Substitutions in a minibinder against DarP

The target is the dual-action ribosomal maturation protein DarP, from Pseudomonadota.

Target sequence: MNNDQYDCYEGENEEDFGPSKSQIKREMEALQALGEQLIELPPGQLDKLPLGGRIKQEILECGRLKAREAIRRQKQLIGKLMRGEDADAVSQALKEFDTNSVEHARRLHLIERWRDRLLQEGKTALTEFINHYPEADVQQLRQAIRQAGKELQSQKNTGQHKKLFRLIKSIAETATGENGQVDRQSQPDGRTR

Starting binder: MSYFLLDIEELEEAIRYLRRYFKRKGMPPTLLNVYSVMDAYFRKRGIDFTSRDFLNIYWAVVE

Backbone model:
Amino acid sequence: MNNDQYDCYEGENEEDFGPSKSQIKREMEALQALGEQLIELPPGQLDKLPLGGRIKQEILECGRLKAREAIRRQKQLIGKLMRGEDADAVSQALKEFDTNSVEHARRLHLIERWRDRLLQEGKTALTEFINHYPEADVQQLRQAIRQAGKELQSQKNTGQHKKLFRLIKSIAETATGENGQVDRQSQPDGRTR
Amino acid sequence: MSYFLLDIEELEEAIRYLRRYFKRKGMPPTLLNVYSVMDAYFRKRGIDFTSRDFLNIYWAVVE
Repeated sequence: MNNDQYDCYEGENEEDFGPSKSQIKREMEALQALGEQLIELPPGQLDKLPLGGRIKQEILECGRLKAREAIRRQKQLIGKLMRGEDADAVSQALKEFDTNSVEHARRLHLIERWRDRLLQEGKTALTEFINHYPEADVQQLRQAIRQAGKELQSQKNTGQHKKLFRLIKSIAETATGENGQVDRQSQPDGRTR
Repeated sequence: MSYFLLDIEELEEAIRYLRRYFKRKGMPPTLLNVYSVMDAYFRKRGIDFTSRDFLNIYWAVVE
């Protein structure tokens, strides 16, 4: 019971002759996740990544497939082919092309958080929002908050939550000089510079 | 088709956990290492994530 069982289980620790089955599975999952993001790239951006010609061809082919089973098989092939690529280098290069997308998503999450706070916390959140965005039209914002709160109570979709979201987004973008376009020159709300 | 499933609190908490994990262990935050630790973290909490969530966390952790 003692060391003989532990020796069996620990034989892989010190003399790493290869990855375990769990490590192989996680490697494939990580590579497949990266591949899924590559499949969604425009061809022009894909072409600029440090990828081999074969895997680029298979990624483009995936975008032409229509049958769900064929797409699933193609995604698995792409993940397998990623083993022959420098996945960390590809991931870092992808970040450079997808930076607007990532920063855009982060901003949308911030706007969603403000919307939820304005609906849940009332005057407290409104005061904090106006302190952060002093150029906001307070009366327009109050009206939008009331209408979205009314929509939530009635359980009817009248678009008021979307209207409130768009208003908050507009206020935040005007404060940073982002007039419907997000780029790296228009830095975020000053939290990180 | 790319989308985020995690809300901002789940995202920020995972990033903090992973940054602390890799600093404490002295382990390089490679794509594989981040995925492995992140997957275990979310699996224990019963939280699903997308490939977009993963890459977003990965980029934040390797900074």

All structures and effects described here come from computation, and although plausible, they have not been checked by measurement.

Step 1 makes I8N and R52Y in the binder. I8 has no steady contact, while R52 packs against and hydrogen-bonds to target Q37 and forms a salt bridge with target D98. Predicted binding is greatly reduced, and the starting sequence remains the working design. No reliable pose emerges. Either a polar residue in helix 1 or a bulky ring at position 52 could be responsible.

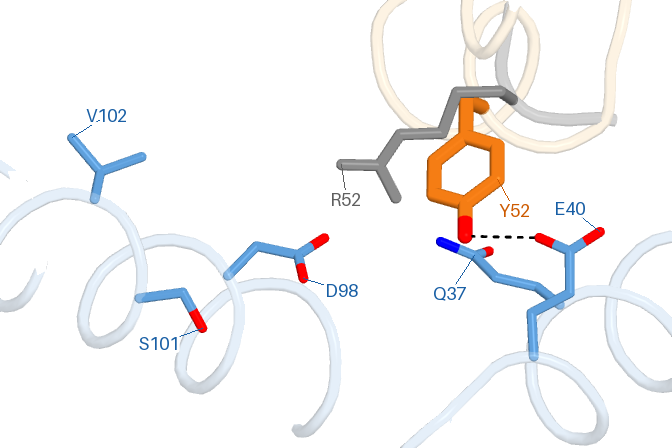
R52Y near target Q37, E40 and D98, with the old side chain gray, the new one orange and target residues blue. Throughout, dashed lines are the polar contacts of just the one model drawn; a bond that most other predictions lack is treated as absent in the text.

Step 2 tries R52G and E63A, removing the arginine that reaches target Q37 and D98 and the terminal glutamate that pairs with target K95. Predicted affinity is about the same, and neither substitution is kept. G52 only grazes Q37, as A63 does K95, while a shifted pose lets binder M1 make a backbone hydrogen bond to target E40. Both salt bridges seem dispensable.

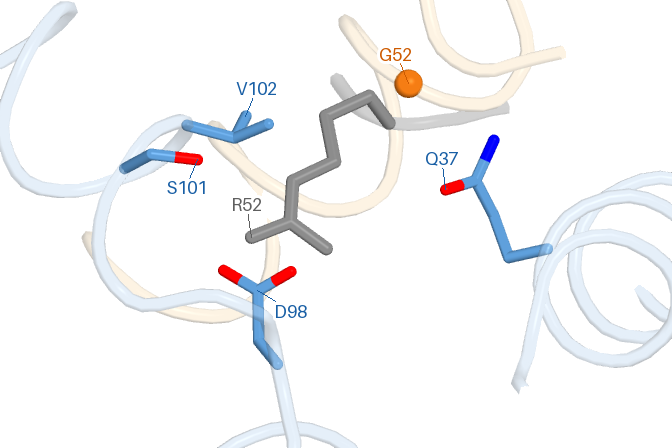
R52G with target Q37, D98, S101 and V102.

Step 3 combines F4Y, L32M and Y35N. Binder F4 has no regular partner, but in helix 2, L32 rests on target E27, and Y35 lies over target E29 and A30, hydrogen-bonding to E29. The variant is expected to be a much weaker binder and is dropped. Its placement is uncertain. Losing the broad tyrosine ring is a plausible cause, though not an isolated one.

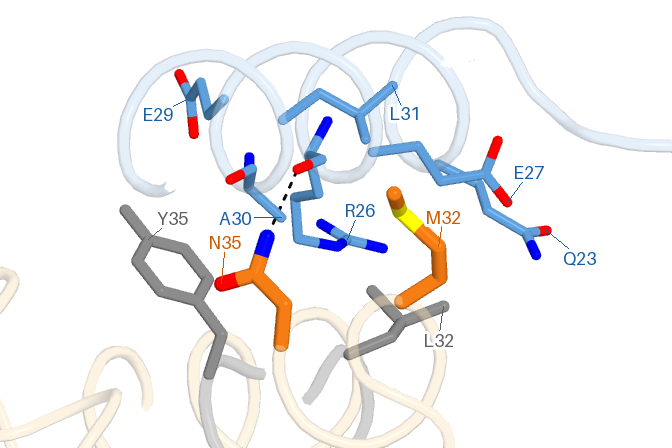
Y35N and L32M near target R26, E27, E29 and A30.

Step 4 pairs I8E, at a position without steady contact, with L55T in helix 3, where the leucine packs against target L34 and Q37. Predicted affinity decreases sharply, with no dependable pose, and the pair is discarded. Threonine probably covers L34 less well. This is also another polar replacement for I8, which may matter to the binder's fold.

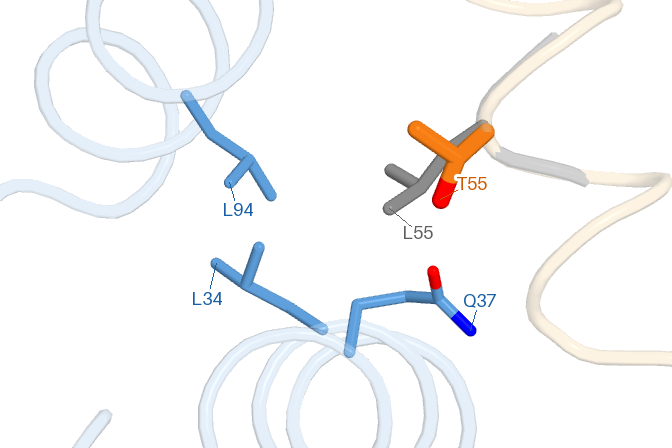
L55T laid onto the earlier pose, with target L34, Q37 and L94.

Step 5 introduces D7S and L32I. Binder D7 sits in a loop with no lasting target contact, and L32 leans on target E27. Predicted binding is improved, and both enter the working design. S7 finds no partner, I32 still meets E27, and the pose shifts, breaking the salt bridge between binder E63 and target K95. These contacts do not explain the gain.

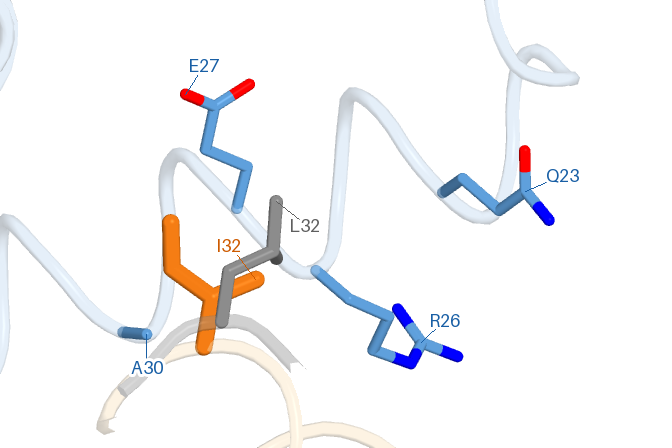
L32I with target Q23, R26, E27 and A30.

Step 6 makes I8Y, R43E and L55I. In the current pose, binder I8 touches target A105 and H109, R43 lies near the like charge of target R26, and L55 covers target L34 and Q37. The combination is computed to be favorable and is carried forward. Y8 packs on A105, I55 keeps the leucine's partners, and E43 just brushes R26, while binder S2 loses a hydrogen bond to Q37. Relief of charge repulsion is a likely contributor, but the three effects cannot be separated.

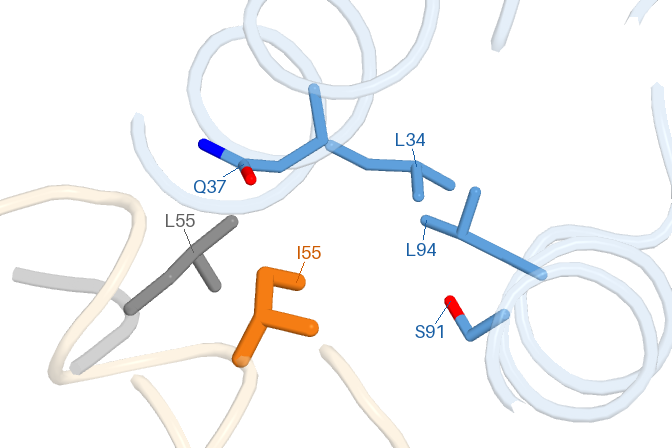
L55I with target L34, Q37, S91 and L94.

Step 7 places N56Y and A60M in helix 3. N56 hardly reaches target S101, and A60 has no steady contact. Predicted affinity increases, and both join the working design. Y56 packs against target S101, H104 and A105 and hydrogen-bonds to the A105 backbone, while M60 meets target A105 and H109. The pose shifts, bringing binder Y3 to target D98 and N100 and binder Y8 to target K169, at the cost of the binder's S2 bonds to target E40 and its R52 salt bridge. The larger side chains probably cover a helical surface that the small ones left open.

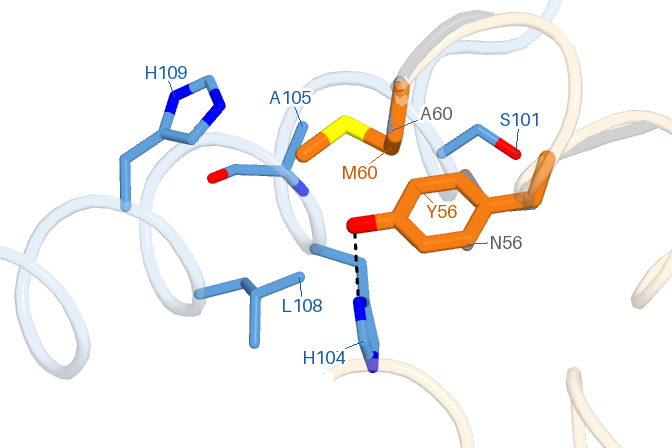
N56Y and A60M, with the old binder laid onto the new pose, beside target S101, H104, A105, L108 and H109.

Step 8 tests E13S and M60S. Binder E13 forms a salt bridge with target K162, and M60 rests on target A105 and H109. Predicted binding is essentially unchanged, so the working design stays. Neither serine holds a contact, but in a shifted pose binder Y8 trades target H104 and K169 for H109 and E112. This hints that position 56 mattered more than position 60 in step 7, although the rearrangement may mask a loss.

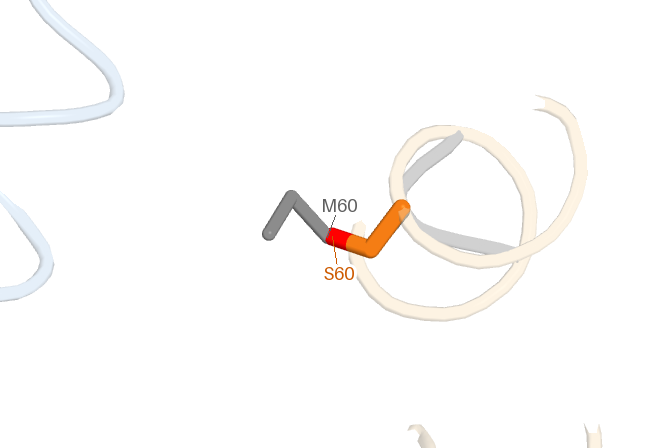
M60S, with the old binder laid onto the new pose and no target residue close enough to draw.

Step 9 changes both ends of the binder with Y3T and E63Y. Y3 packs on target D98 and N100 and hydrogen-bonds to D98, while E63 hydrogen-bonds to target H109. The pair is computed to be strongly unfavorable and is not kept. T3 has no steady partner, Y63 settles on target K95, and the pose moves, taking binder F4 and Y8 off target H104. The Y3 ring may help seat this end of the binder, though added bulk at position 63 could also be the cause.

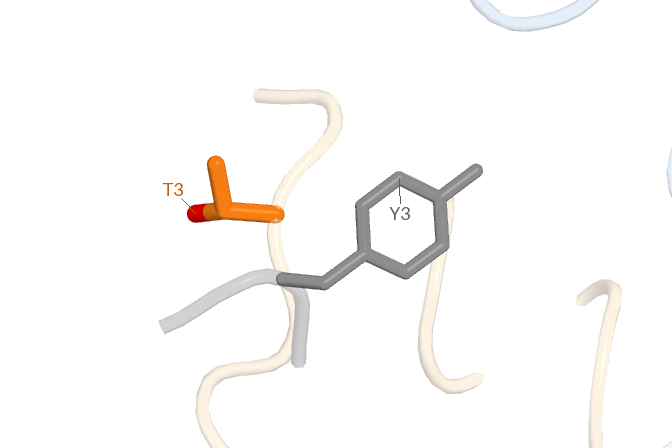
Y3T, with the old binder laid onto the new pose and no target residue within drawing range.

Step 10 puts L31D and A40K into helix 2. Binder L31 packs against target L34 and makes a backbone hydrogen bond to target D88, whereas A40 scarcely touches target R26. Predicted affinity falls steeply, and the variant is set aside without a trustworthy pose. Aspartate would bring a charge against a leucine and near acidic D88, and lysine would approach basic R26, so either could be at fault.

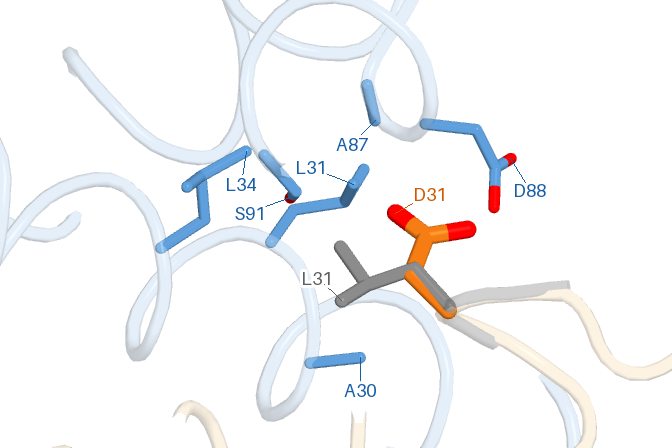
L31D laid onto the earlier pose, with target L31, L34, A87 and D88.

Step 11 makes F54V and E63S. Binder F54 lies across target A30 and A33, and E63 bonds to target H109. The result is expected to bind about as well as the working design, which is retained. V54 still packs on A33, S63 skims target K95, and binder I32 picks up target L31. A smaller nonpolar residue apparently suffices at position 54, and the terminal glutamate again looks optional.

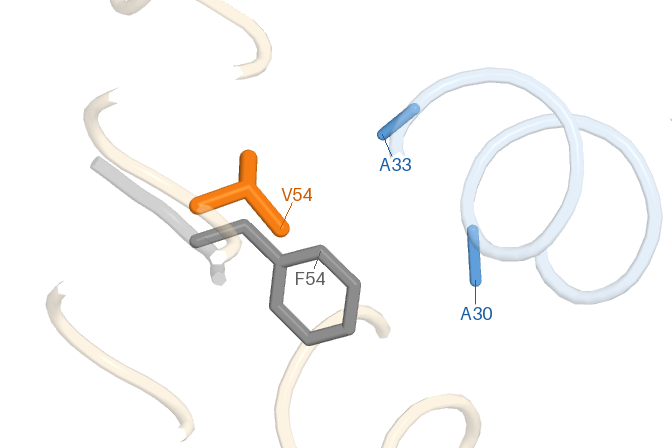
F54V with target A30 and A33.

Step 12 tries Y35K and I55N. Binder Y35 spans target R26, E29 and A30 and hydrogen-bonds to E29, while I55 sits on target L34 and Q37. Predicted binding is severely reduced, and both are rejected. The model cannot place this variant with confidence. As in steps 3 and 4, a large packing residue gives way to a polar one, suggesting that these positions need to shield the target's nonpolar surface, though neither is tested alone.

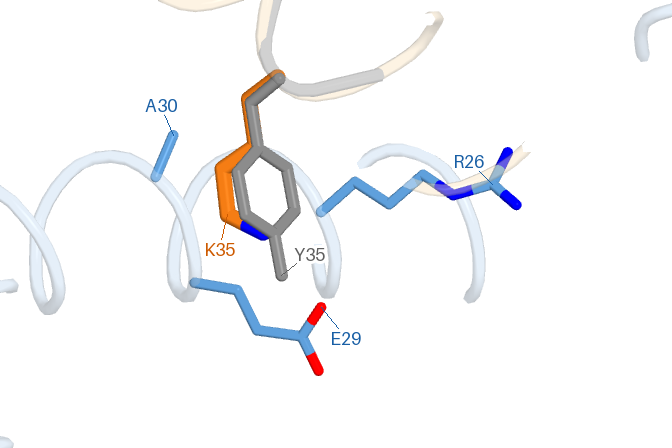
Y35K laid onto the earlier pose, with target R26, E29 and A30.

Step 13 introduces I15W and S51K. Binder I15 only grazes target L108, while S51 fits against target A33 and E36 and hydrogen-bonds to E36 and Q37. This is expected to be a far weaker binder and is not adopted. W15 makes no steady contact, and K51 forms a salt bridge with E36 but lacks the serine's bond to Q37. The pose shifts, separating binder Y8 from target H104 and binder Y56 from target S101. Extra bulk at either site may disturb the fit by more than a salt bridge repays.

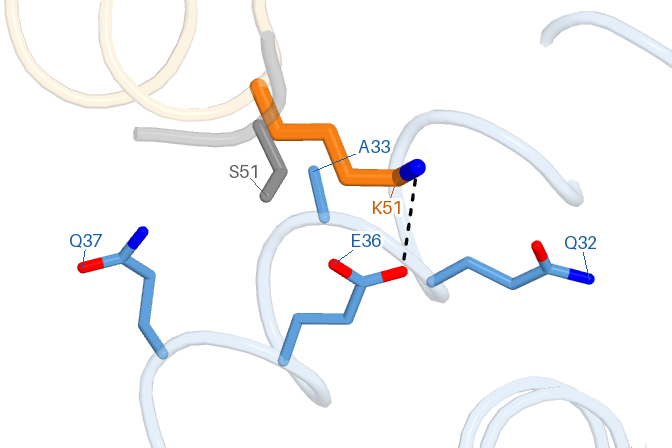
S51K with target Q32, A33, E36 and Q37.

Step 14 makes L11I and E13M in helix 1. L11 lightly touches target H104, and E13 pairs with target K162. Predicted affinity holds roughly level, and the working design is left alone. Neither new residue keeps a contact, and as the pose shifts, binder Y8 moves from target H104 to H109. Together with step 8, this suggests that the K162 salt bridge is replaceable.

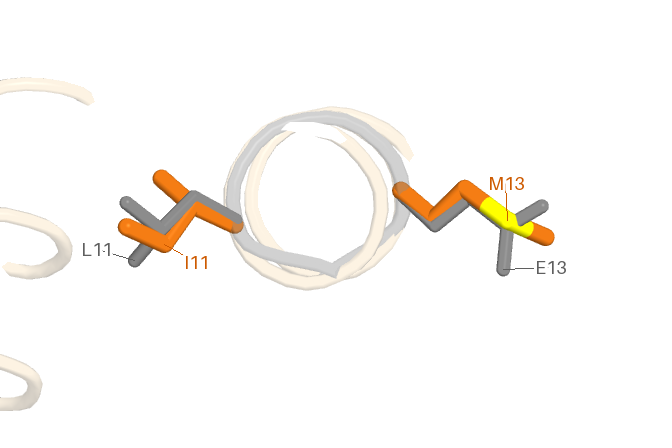
E13M and L11I, with the old binder laid onto the new pose and no target residue near enough to show.

Step 15 combines Y8L, I15W and I32N. Binder Y8 packs among target H104, L108, F165 and K169, I15 brushes target L108, and I32 rests on target E27. The set is computed to be highly unfavorable and is dropped. No convincing pose is found. Leucine may be too small to span the tyrosine's partners, but I15W recurs from step 13 and I32N removes nonpolar surface, so the cause is unresolved.

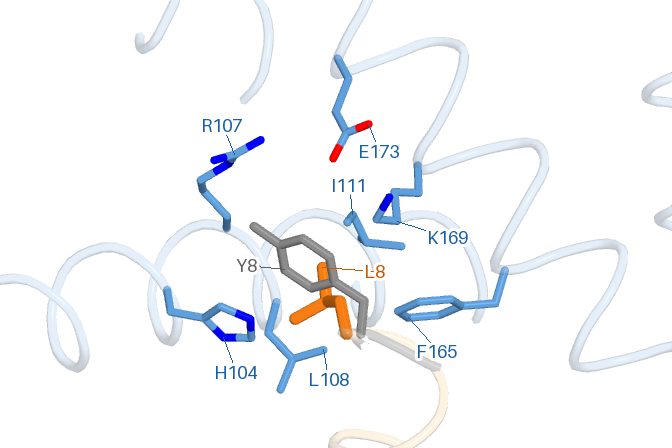
Y8L laid onto the earlier pose, with target H104, L108, F165 and K169.

Step 16 tests D39W and W59R. Binder D39 forms a salt bridge with target R26, close to the like charge of target E29. W59 packs against target L94, K95, D98 and S101 and hydrogen-bonds to the backbone of target S91. Predicted affinity decreases greatly, and the pair is discarded. The binder adopts a different pose, with W39 on target N100, S101 and H104 and R59 without a steady partner. Two likely anchors have been removed at once.

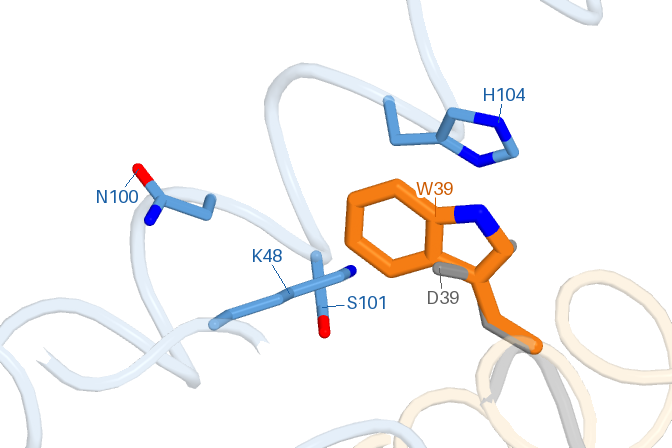
D39W, with the old binder laid onto the new pose, near target N100, S101 and H104.

Step 17 pairs I32K with D39Y, replacing the binder residues that pack on target E27 and pair with target R26. Predicted binding is much reduced, and neither is kept. K32 still touches E27 and Y39 lies against R26, but in the shifted pose binder E43 also loses a salt bridge to R26. Leaving that arginine without either acidic partner is a likely cost, though I32K may contribute.

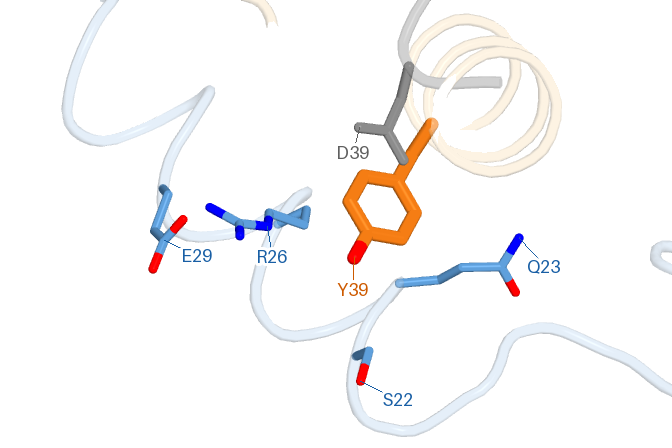
D39Y with target S22, Q23, R26 and E29.

Step 18 makes M1Q and Y56F. Binder M1 has no steady contact, while Y56 packs on target S101, H104 and A105 and hydrogen-bonds to the A105 backbone. The variant is expected to be a stronger binder and becomes the working design. Q1 stays free, and F56 gives up the hydrogen bond but keeps the packing and adds target L108. Binder Y3 gains target H104, and binder E9 gains target K162 and a salt bridge to K169. The ring, more than its hydroxyl, seems to be what this site needs, although M1Q is not tested separately.

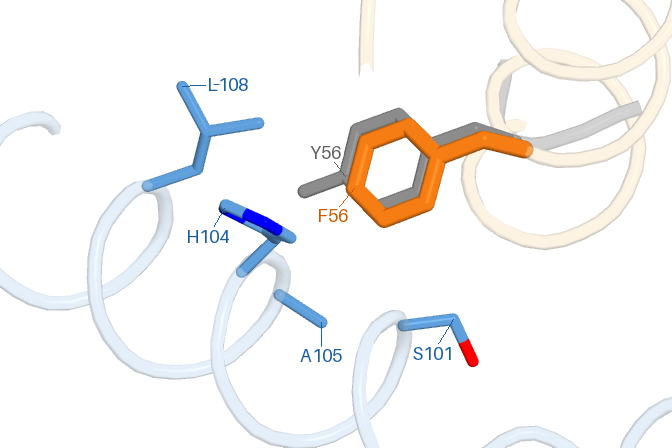
Y56F with target S101, H104, A105 and L108.

The design from step 18 is the best overall, carrying M1Q, D7S, I8Y, L32I, R43E, L55I, N56F and A60M. Its interface is modelled with confidence, and its predicted binding is greatly improved over the start.

Final binder: QSYFLLSYEELEEAIRYLRRYFKRKGMPPTLINVYSVMDAYFEKRGIDFTSRDFIFIYWMVVE

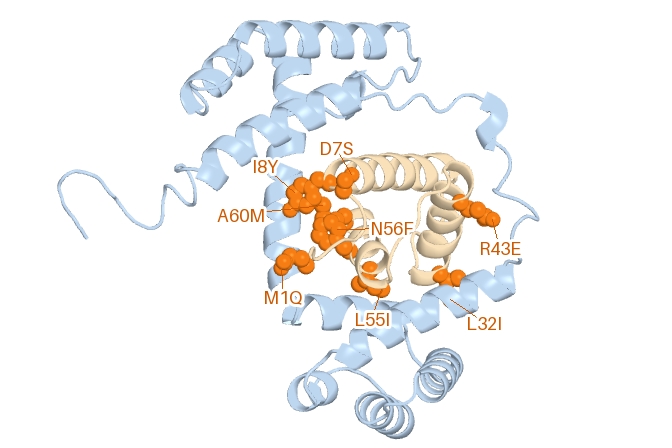
The final complex, with the target pale blue, the binder pale orange and side chains that differ from the start as orange spheres.

Against DarP, the predictions favor a broad nonpolar and aromatic face, although every position is judged from combined substitutions. Binder L31 and an aliphatic residue at 55 cover target L34, binder I32 and Y35 lie along the target helix from R26 to L31, and binder W59 rests on target L94 and K95. Around target H104 and L108, the favored binder residues are rings: phenylalanine at 56, tyrosine at 8, which also reaches target F165, and probably tyrosine at 3.

At the edges, the predictions favor acids at binder positions 39 and 43 facing target R26, and a small hydrogen-bonding residue at 51 beside target E36 and Q37. Binder positions 13, 52, 54, 60 and 63 tolerate smaller side chains. The changes to avoid are swapping the main packing residues for charged or small polar ones, removing the acid at 39, and adding bulk at 15 or 51, all of which accompany large losses in predicted affinity.